A minibinder for an acetyltransferase from Betaproteobacteria

The binder covers a surface of this betaproteobacterial acetyltransferase made mostly of loops, where the N-terminus and a later stretch of chain present exposed backbone among nonpolar and charged side chains.

Target sequence: MNNVPVILLAAGGHGRVVLDTLLTSNAAVAGILDAGHPPGSQLFGVEVLGDDSWLEGTGSDQVLLANGLGCMPGSDLRIRIFDTWNARHFAFVSILHPSAVIGREVTQHEGSQIMAGAVVQNRTTIGVNSVINTRASIDHDCQIGPHVFVGPGATLCGNVHLQARCFIGAGATLLPGVQIGEGAIVGAGAVVTRDVPAGSLAKGNPAIYKRMD

The 71-residue binder meets this surface chiefly through three strands.

Starting sequence: MRPRTVRLIYLEVQPASGGRIFYNFVFRDLDGKGPKVLAVVEPNPEEVLRQQAADLTEEELEILADALRRQ

In silico complex, binder last:
């Protein structure tokens, strides 16, 4: 069997980190789809094939996708791209940087991305399309929901639960057993000492939260 | 051998921390229910495959064996 090739969707800043990770992992990356780059141009020696319309002529079992869209607080663009092509039966490859340290009984779900230098301790689950960014540290028995972003250098202690669509800012620290509600945002550098309700923004040390809208 | 419900379309294996192996499997569901992605770090893939009820053909098992030998 020859692997079906990987196509990278989007090549902004996060997309280039994903591409670099795929190439470091020796994945067969056949091309990039990004409307912001001219077709035929190259990034790290990989050709831009056009925009997402390229997939209209492609069978869903002929390629795997990698989601190169980054996460911004309050944006659902990365989710919409995942849902669009996953609903058409395209698979999103899971990605693990070779330098990451992974404990026993860790599960990565479809399209999840674990970046360089991350540590994920035993029994943690990483939800669909979620990102564990550069040097993030996720301790034992964490439950990371779908479409979650854990920013660079963030630290989750043991038994932390992140509900769907959470955004954890760079360098934030979440204490043991904390639960972060659906769609909540933890600001960069925040120290979260108690649960954060869905749709809330938590900032500071110790973090104080307020409902967004 | 059980009737197949999936076909392996992608397999990557890489060395991982602690002398273990990252297995990155993607299966196409032959029943039209969409792809199934399985990515884990384990010393032995058979337990993980059993939990996902994926049957590998002899050809697919040899592909896995070859990938492991290249580590």
């Amino acid at each position: 069997m020859n692997n079906v090739p990987v196509i990278l969707l989007a090549a902004g800043g996060h997309g280039r980190v994903v591409l670099d990770t795929l190439l470091t992992s020796n994945a067969a990356v056949a091309g990039i789809l990004d409307a912001g780059h001219p077709p035929g141009s190259q990034l790290f020696g990989v050709e831009v094939l056009g925009d997402d319309s390229w997939l209209e002529g492609t069978g869903s079992d002929q390629v795997l996708l990698a989601n190169g869209l980054g996460c911004m607080p309050g944006s659902d663009l990365r989710i919409r791209i995942f849902d669009t092509w996953n609903a058409r039966h395209f698979a999103f490859v899971s990605i693990l940087h070779p330098s990451a340290v992974i404990g026993r009984e860790v599960t990565q779900h479809e399209g999840s991305q674990i970046m360089a230098g991350a540590v994920v301790q035993n029994r943690t689950t990483i939800g669909v399309n979620s990102v564990i960014n550069t040097r993030a540290s996720i301790d034992h028995d964490c439950q990371i929901g779908p479409h979650v972003f854990v920013g660079p250098g963030a630290t989750l202690c043991g038994n932390v639960h992140l509900q769907a669509r959470c955004f954890i800012g760079a360098g934030a620290t979440l204490l043991p057993g904390v639960q972060i509600g659906e769609g909540a945002i933890v600001g960069a550098g925040a120290v979260v000492t108690r649960d954060v309700p869905a749709g809330s923004l938590a900032k500071g040390n110790p973090a104080i939260y307020k409902r967004m809208d | 051998m059980r009737p197949r419900t999936v076909r392996l379309i992608y397999l990557e294996v890489q060395p991982a921390s602690g002398g273990r192996i990252f297995y990155n499997f993607v299966f196409r569901d032959l029943d039209g229910k969409g792809p199934k992605v399985l990515a884990v770090v384990e010393p032995n893939p058979e337990e993980v495959l059993r939990q996902q009820a994926a049957d590998l053909t002899e050809e697919e098992l040899e592909i896995l064996a070859d990938a492991l030998r290249r580590q």

All structures and binding effects described here, however plausible, are computed predictions rather than measurements.

The first candidate, Leu8Gly with Arg28Ala, is greatly impaired in predicted binding. Originally, Leu8 on the binder's first strand rests against target Met1, while Arg28 on the second hydrogen-bonds to target Ser60 and lies against Asp61. Both side chains are stripped away, glycine may also loosen the strand, and no reliable complex emerges.

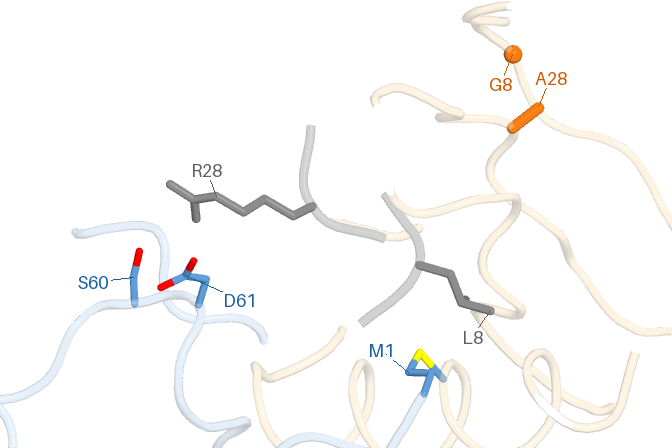
Arg28Ala and Leu8Gly are overlaid on the earlier pose, with old side chains gray, new ones orange, and target Met1, Ser60 and Asp61 blue. In every panel, a dashed line is a polar contact in that particular model; a bond that most other predictions lack is treated as absent in the text.

Through Phe22Tyr and Gln51His the binder is modified, and its predicted affinity rises. The second-strand ring still lies against target Leu96, and its new hydroxyl allows a hydrogen bond to target Gln108. That bond plausibly helps, although binder His51, grazing target Glu105 from the first helix, may contribute. Both substitutions are kept.

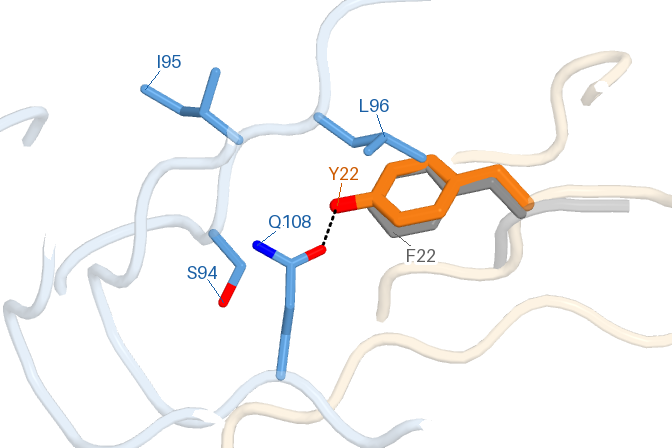
Phe22Tyr is shown with target Leu96 and Gln108.

In modelled binding, Arg7Lys, Leu8Phe, Tyr22Leu and Asn24Asp are a long step backward from the best design so far. The replaced residues supply a salt bridge to target Asp61, contacts with Met1, Leu96 and Gln108, and a hydrogen bond to the Ser94 backbone. The candidate cannot be placed with confidence, so the costliest change is unknown.

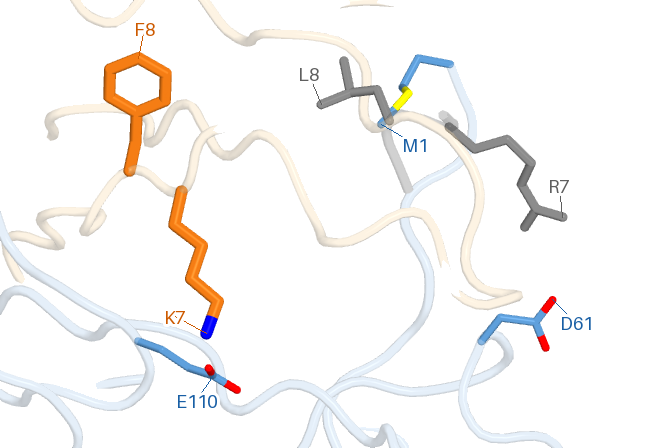
Arg7Lys and Leu8Phe are overlaid on the earlier pose near target Met1 and Asp61.

The Asn24Val and Val37Ile variant is severely impaired in predicted binding. Valine cannot make the hydrogen bond from binder Asn24 to the target's Ser94 backbone, and isoleucine enlarges a third-strand residue beside target Glu110. Either might explain the lack of a dependable pose.

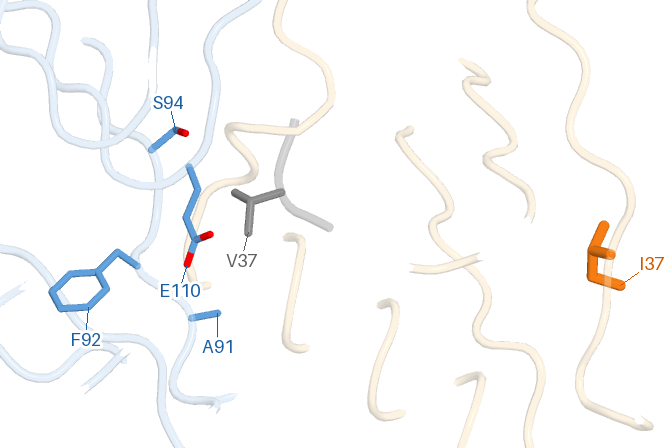
Val37Ile is overlaid on the earlier pose near target Ser94 and Glu110.

With Leu11Arg and Leu38Phe, computed affinity holds about steady. Binder residue 11 bonds to target Asn3 through its backbone, which arginine preserves, and residue 38 gives up only glancing contact with target Thr107 through His109. Neither substitution is kept.

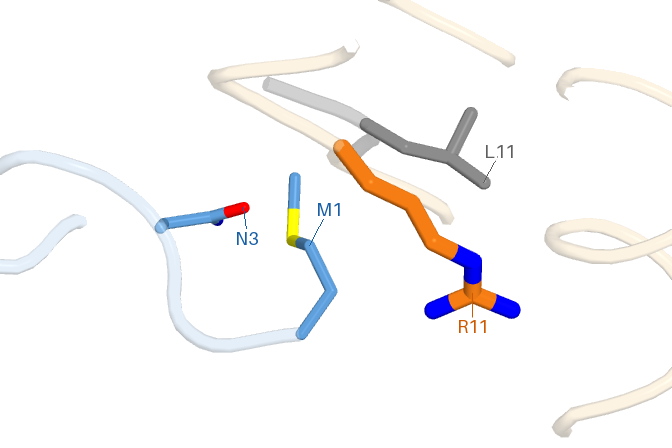
Leu11Arg is shown with target Met1 and Asn3.

For predicted binding, Tyr22Trp with Asn24Gln is a large step backward. Both enlarge second-strand residues that hydrogen-bond to the target, at Gln108 and Ser94 respectively. The bulkier pair may not fit, though its placement is too uncertain to tell.

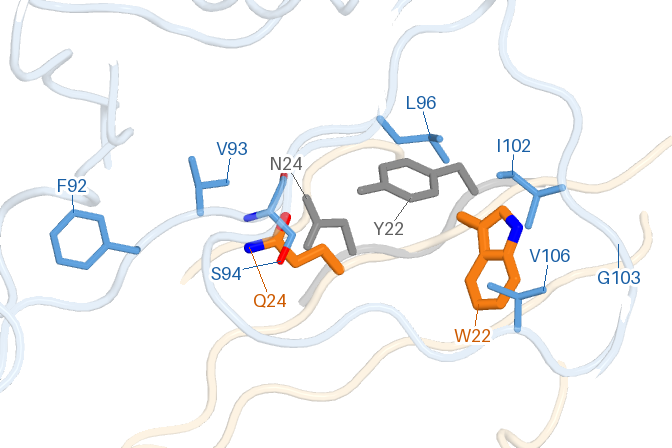
Tyr22Trp and Asn24Gln appear with target Ser94 and Leu96.

The candidate carrying Glu12Gln, Gln14Ser, Arg28Tyr and Val41Asp is much impaired in modelled binding, and finds no convincing pose. The first two positions previously only skim the target. Likelier causes are the loss of binder Arg28, which engages target Ser60, Asp61 and His89, and a charge where binder Val41 meets the target's nonpolar Ile102.

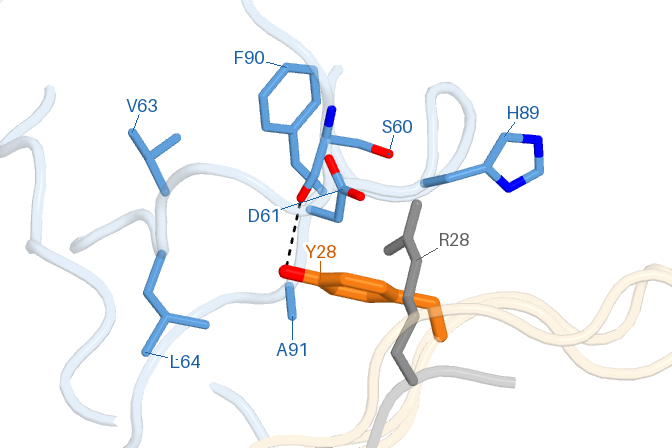
Arg28Tyr is shown with target Ser60, Asp61 and His89.

When Glu12Gln and Val37Ser modify the binder, its predicted affinity rises. On the first strand, glutamate's faint contacts give way to a hydrogen bond from neutral Gln12 to the target's Ser25 backbone. Binder Ser37 stays against target Glu110 and may suit that charged neighbour better than valine. Both are carried forward.

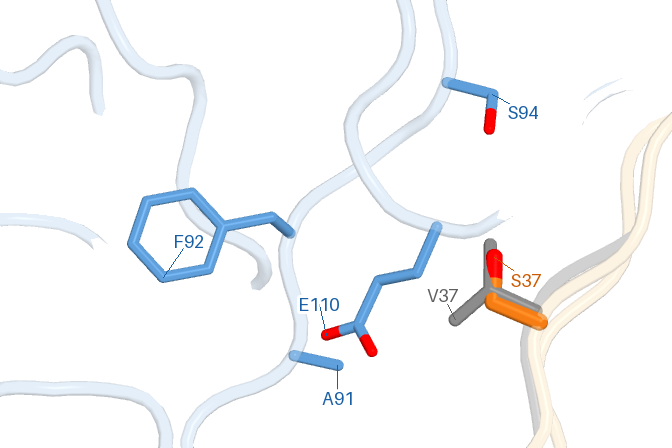
Val37Ser appears with target Ser94 and Glu110.

In computed binding, Ile9Val, Leu11Met, Gly32Tyr and Ala39Lys fall far behind the best design so far. The first-strand substitutions preserve backbone bonds to target Val4 and Asn3. However, binder loop residue 32 loses its bond to target His89, and third-strand residue 39 loses its backbone pairing with target Gln108, suggesting that bulk is unwelcome at one or both sites.

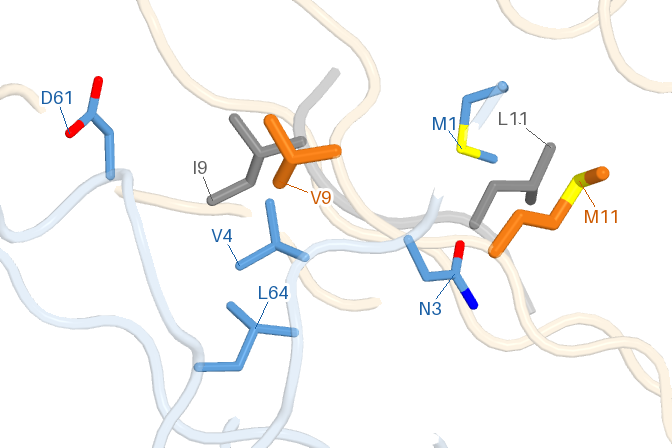
Ile9Val and Leu11Met are shown with target Asn3 and Val4.

The Ile21Thr and Gln52Leu variant is improved in predicted binding and becomes the best design so far. Neither position, on the second strand and first helix respectively, holds a lasting target contact before or after. The effect may be indirect, since binder Leu38 and His51 now meet target His109 and Val106, and binder Glu42 bonds to the target's Glu105 backbone.

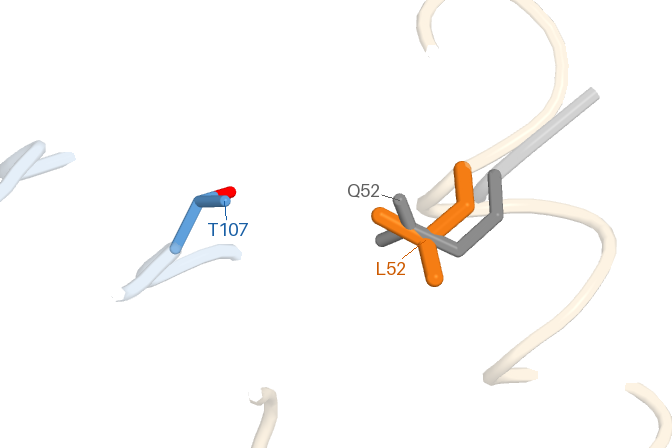
Gln52Leu is shown with target Thr107.

After Arg7Asn, Arg20Gln, Gly34Asn and Pro35Gln, expected affinity stays roughly level. Binder Gln35 adds hydrogen bonds to target Glu110 and the Phe90 backbone, while binder Gln20 keeps the bond to target Ile102 without placing a positive charge near Arg104. Losing the salt bridge from binder Arg7 to target Asp61 may offset these gains. The candidate is set aside.

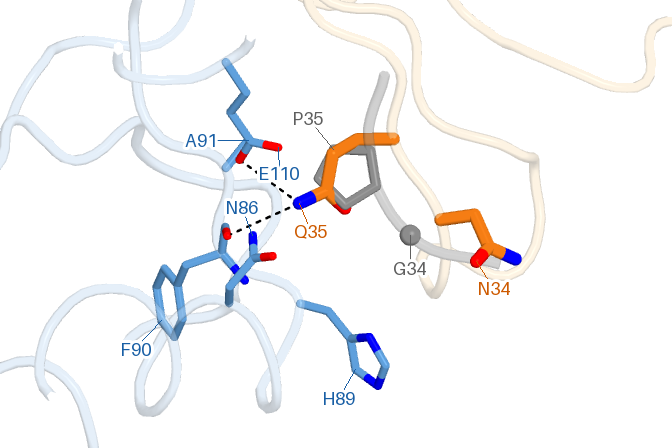
Pro35Gln and Gly34Asn appear with target His89, Phe90 and Glu110.

In terms of predicted binding, Tyr10Asn, Arg20Met, Ser37Ala and Ala39Val are a major setback. The binder's smaller Asn10 no longer reaches target Val93, Met20 cannot hydrogen-bond to target Ile102, and binder Ile9 loses its pairing with target Val4. A new backbone bond between binder Ala37 and target Glu110 apparently cannot compensate.

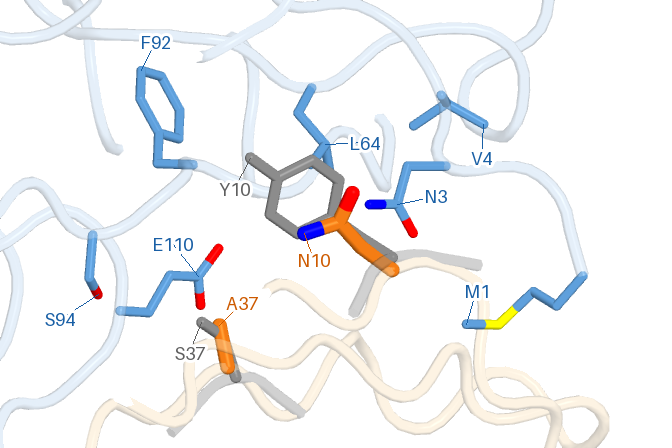
Tyr10Asn and Ser37Ala are shown with target Asn3, Leu64 and Glu110.

Modelled binding of the Gln14Ala, Ser17Thr, Asn24Asp and His51Leu variant is sharply impaired. Aspartate lacks the amide donor that binder Asn24 offers the target's Ser94 backbone, and that bond disappears. Binder Leu51 gives up target Val106 and Thr107, Ala14 leaves target Ser25, and Thr17 bonds to target Ala100 instead of Ile102. The damage may be cumulative.

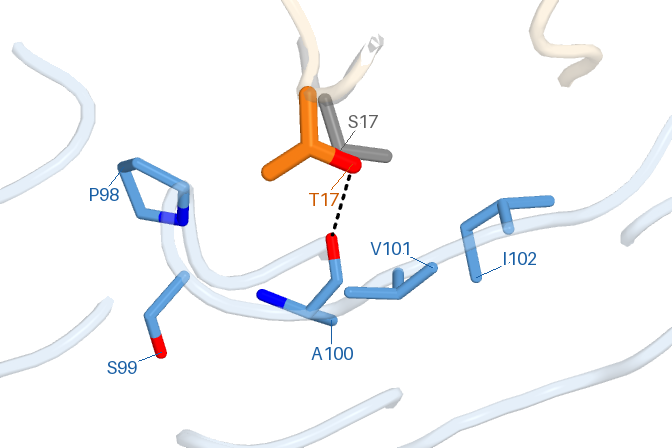
Ser17Thr appears with target Ala100, Val101 and Ile102.

Gln14Ser, Gly34Thr, Leu38Ser and Ala39Gln alter the binder, and its computed affinity falls steeply. Binder Gln39 gains a hydrogen bond to target Ser94 but forfeits backbone pairing with Gln108, while the new serines lose target Ser25 and His109. Contacts with target Glu105 and Val106 also vanish, suggesting a poorly seated third strand.

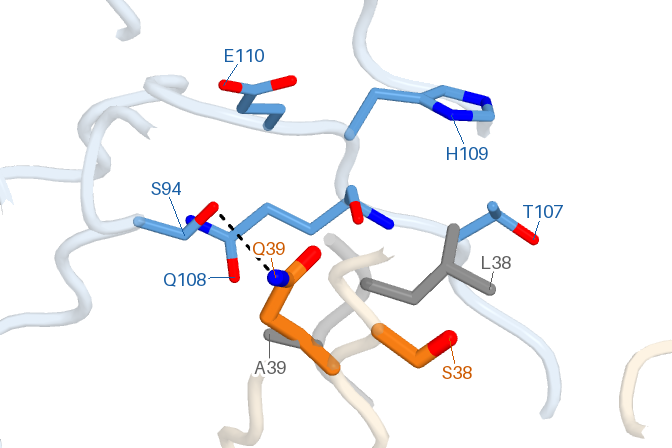
Ala39Gln and Leu38Ser are shown with target Ser94, Gln108 and His109.

For predicted binding, Asp29Ala, Pro35Ala, Pro43Asp and Asn44Ser improve on the best design so far. In a binder loop, Asp43 forms a salt bridge with target Arg104 where proline had no stable contact. Binder Ala35 only brushes target Ala91, and residues 29 and 44 remain unengaged. The charge pairing is the most evident explanation, though it is not tested alone. All four are retained.

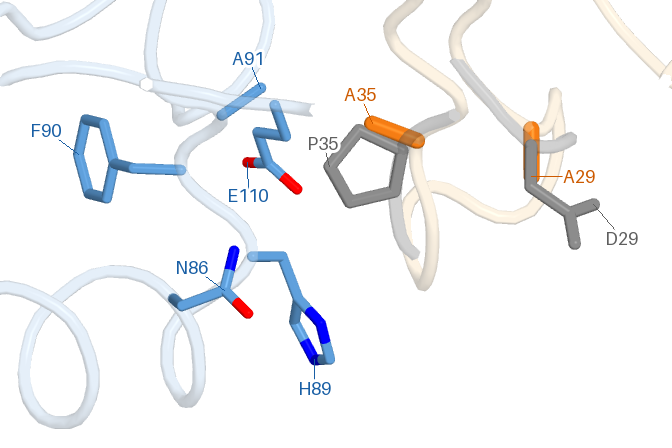
Pro35Ala and Asp29Ala appear with target His89 and Ala91.

The Tyr10His and Gln12Arg variant is impaired in expected binding. Binder His10 keeps target Asn3 and Leu64 but, like asparagine, misses Val93. Binder Arg12 retains the bond to target Ser25 and adds contact with Ala27, so the smaller ring seems the likelier cause.

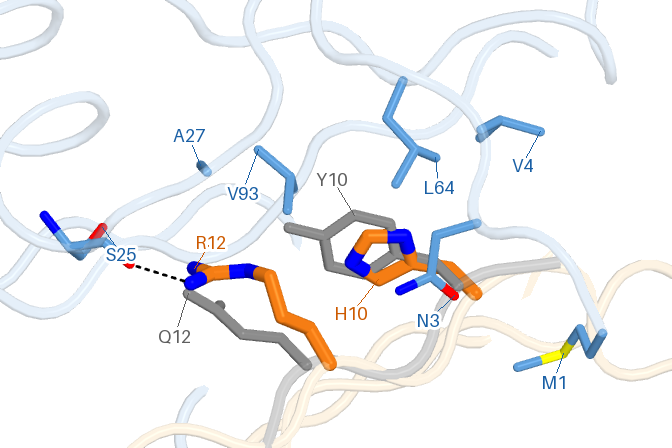
Tyr10His and Gln12Arg are shown with target Ser25, Ala27, Leu64 and Val93.

With Arg20Asn and Asn24Glu, predicted affinity drops a long way. The binder's shorter Asn20 loses the hydrogen bond to the target's Ile102 backbone. Binder Glu24 still bonds to target Ser94, but neighbouring binder Tyr22 loses its bond to target Gln108, perhaps disturbed by the longer, charged side chain.

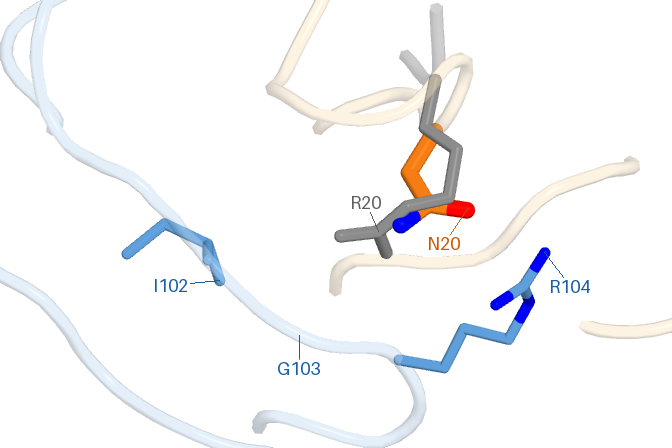
Arg20Asn appears with target Ile102, Gly103 and Arg104.

The best design overall carries Glu12Gln, Ile21Thr, Phe22Tyr, Asp29Ala, Pro35Ala, Val37Ser, Pro43Asp, Asn44Ser, Gln51His and Gln52Leu. Its interface is confidently modelled, and its predicted binding is far better than that of the starting design.

Final sequence: MRPRTVRLIYLQVQPASGGRTYYNFVFRALDGKGAKSLAVVEDSPEEVLRHLAADLTEEELEILADALRRQ

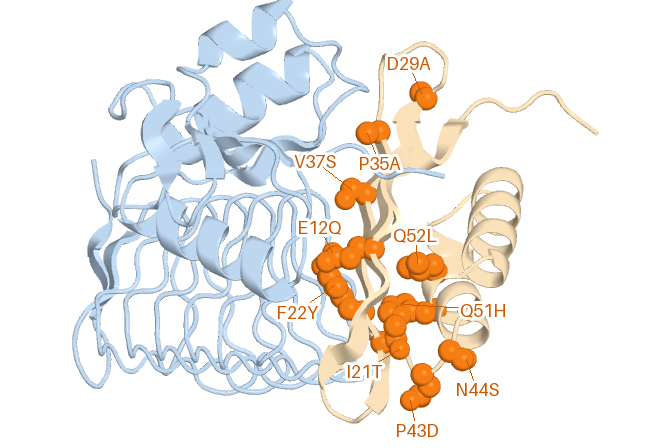
The final complex shows the target in pale blue and the binder in pale orange, with substituted side chains as orange spheres.

The predictions favor a binder that pairs backbone to backbone with the target at both edges of its sheet, through Ile9 with target Val4 and Ala39 with target Gln108. Between them, they favor Tyr10 reaching target Leu64 and Val93, Tyr22 combining packing with a hydrogen bond, a short neutral amide at 24, and arginine at 28. Around this core, the preferred binder has a neutral hydrogen-bonding residue at 12, a long donor at 20, serine at 37, a nonpolar residue at 41, an acid at 43 facing target Arg104, and histidine at 51.

The predictions disfavor enlarging binder Ala39, shrinking Tyr10, or replacing Asn24 or Arg28, whereas positions 7, 11 and 35 appear more tolerant. Because every candidate combines substitutions, each of these preferences remains an inference.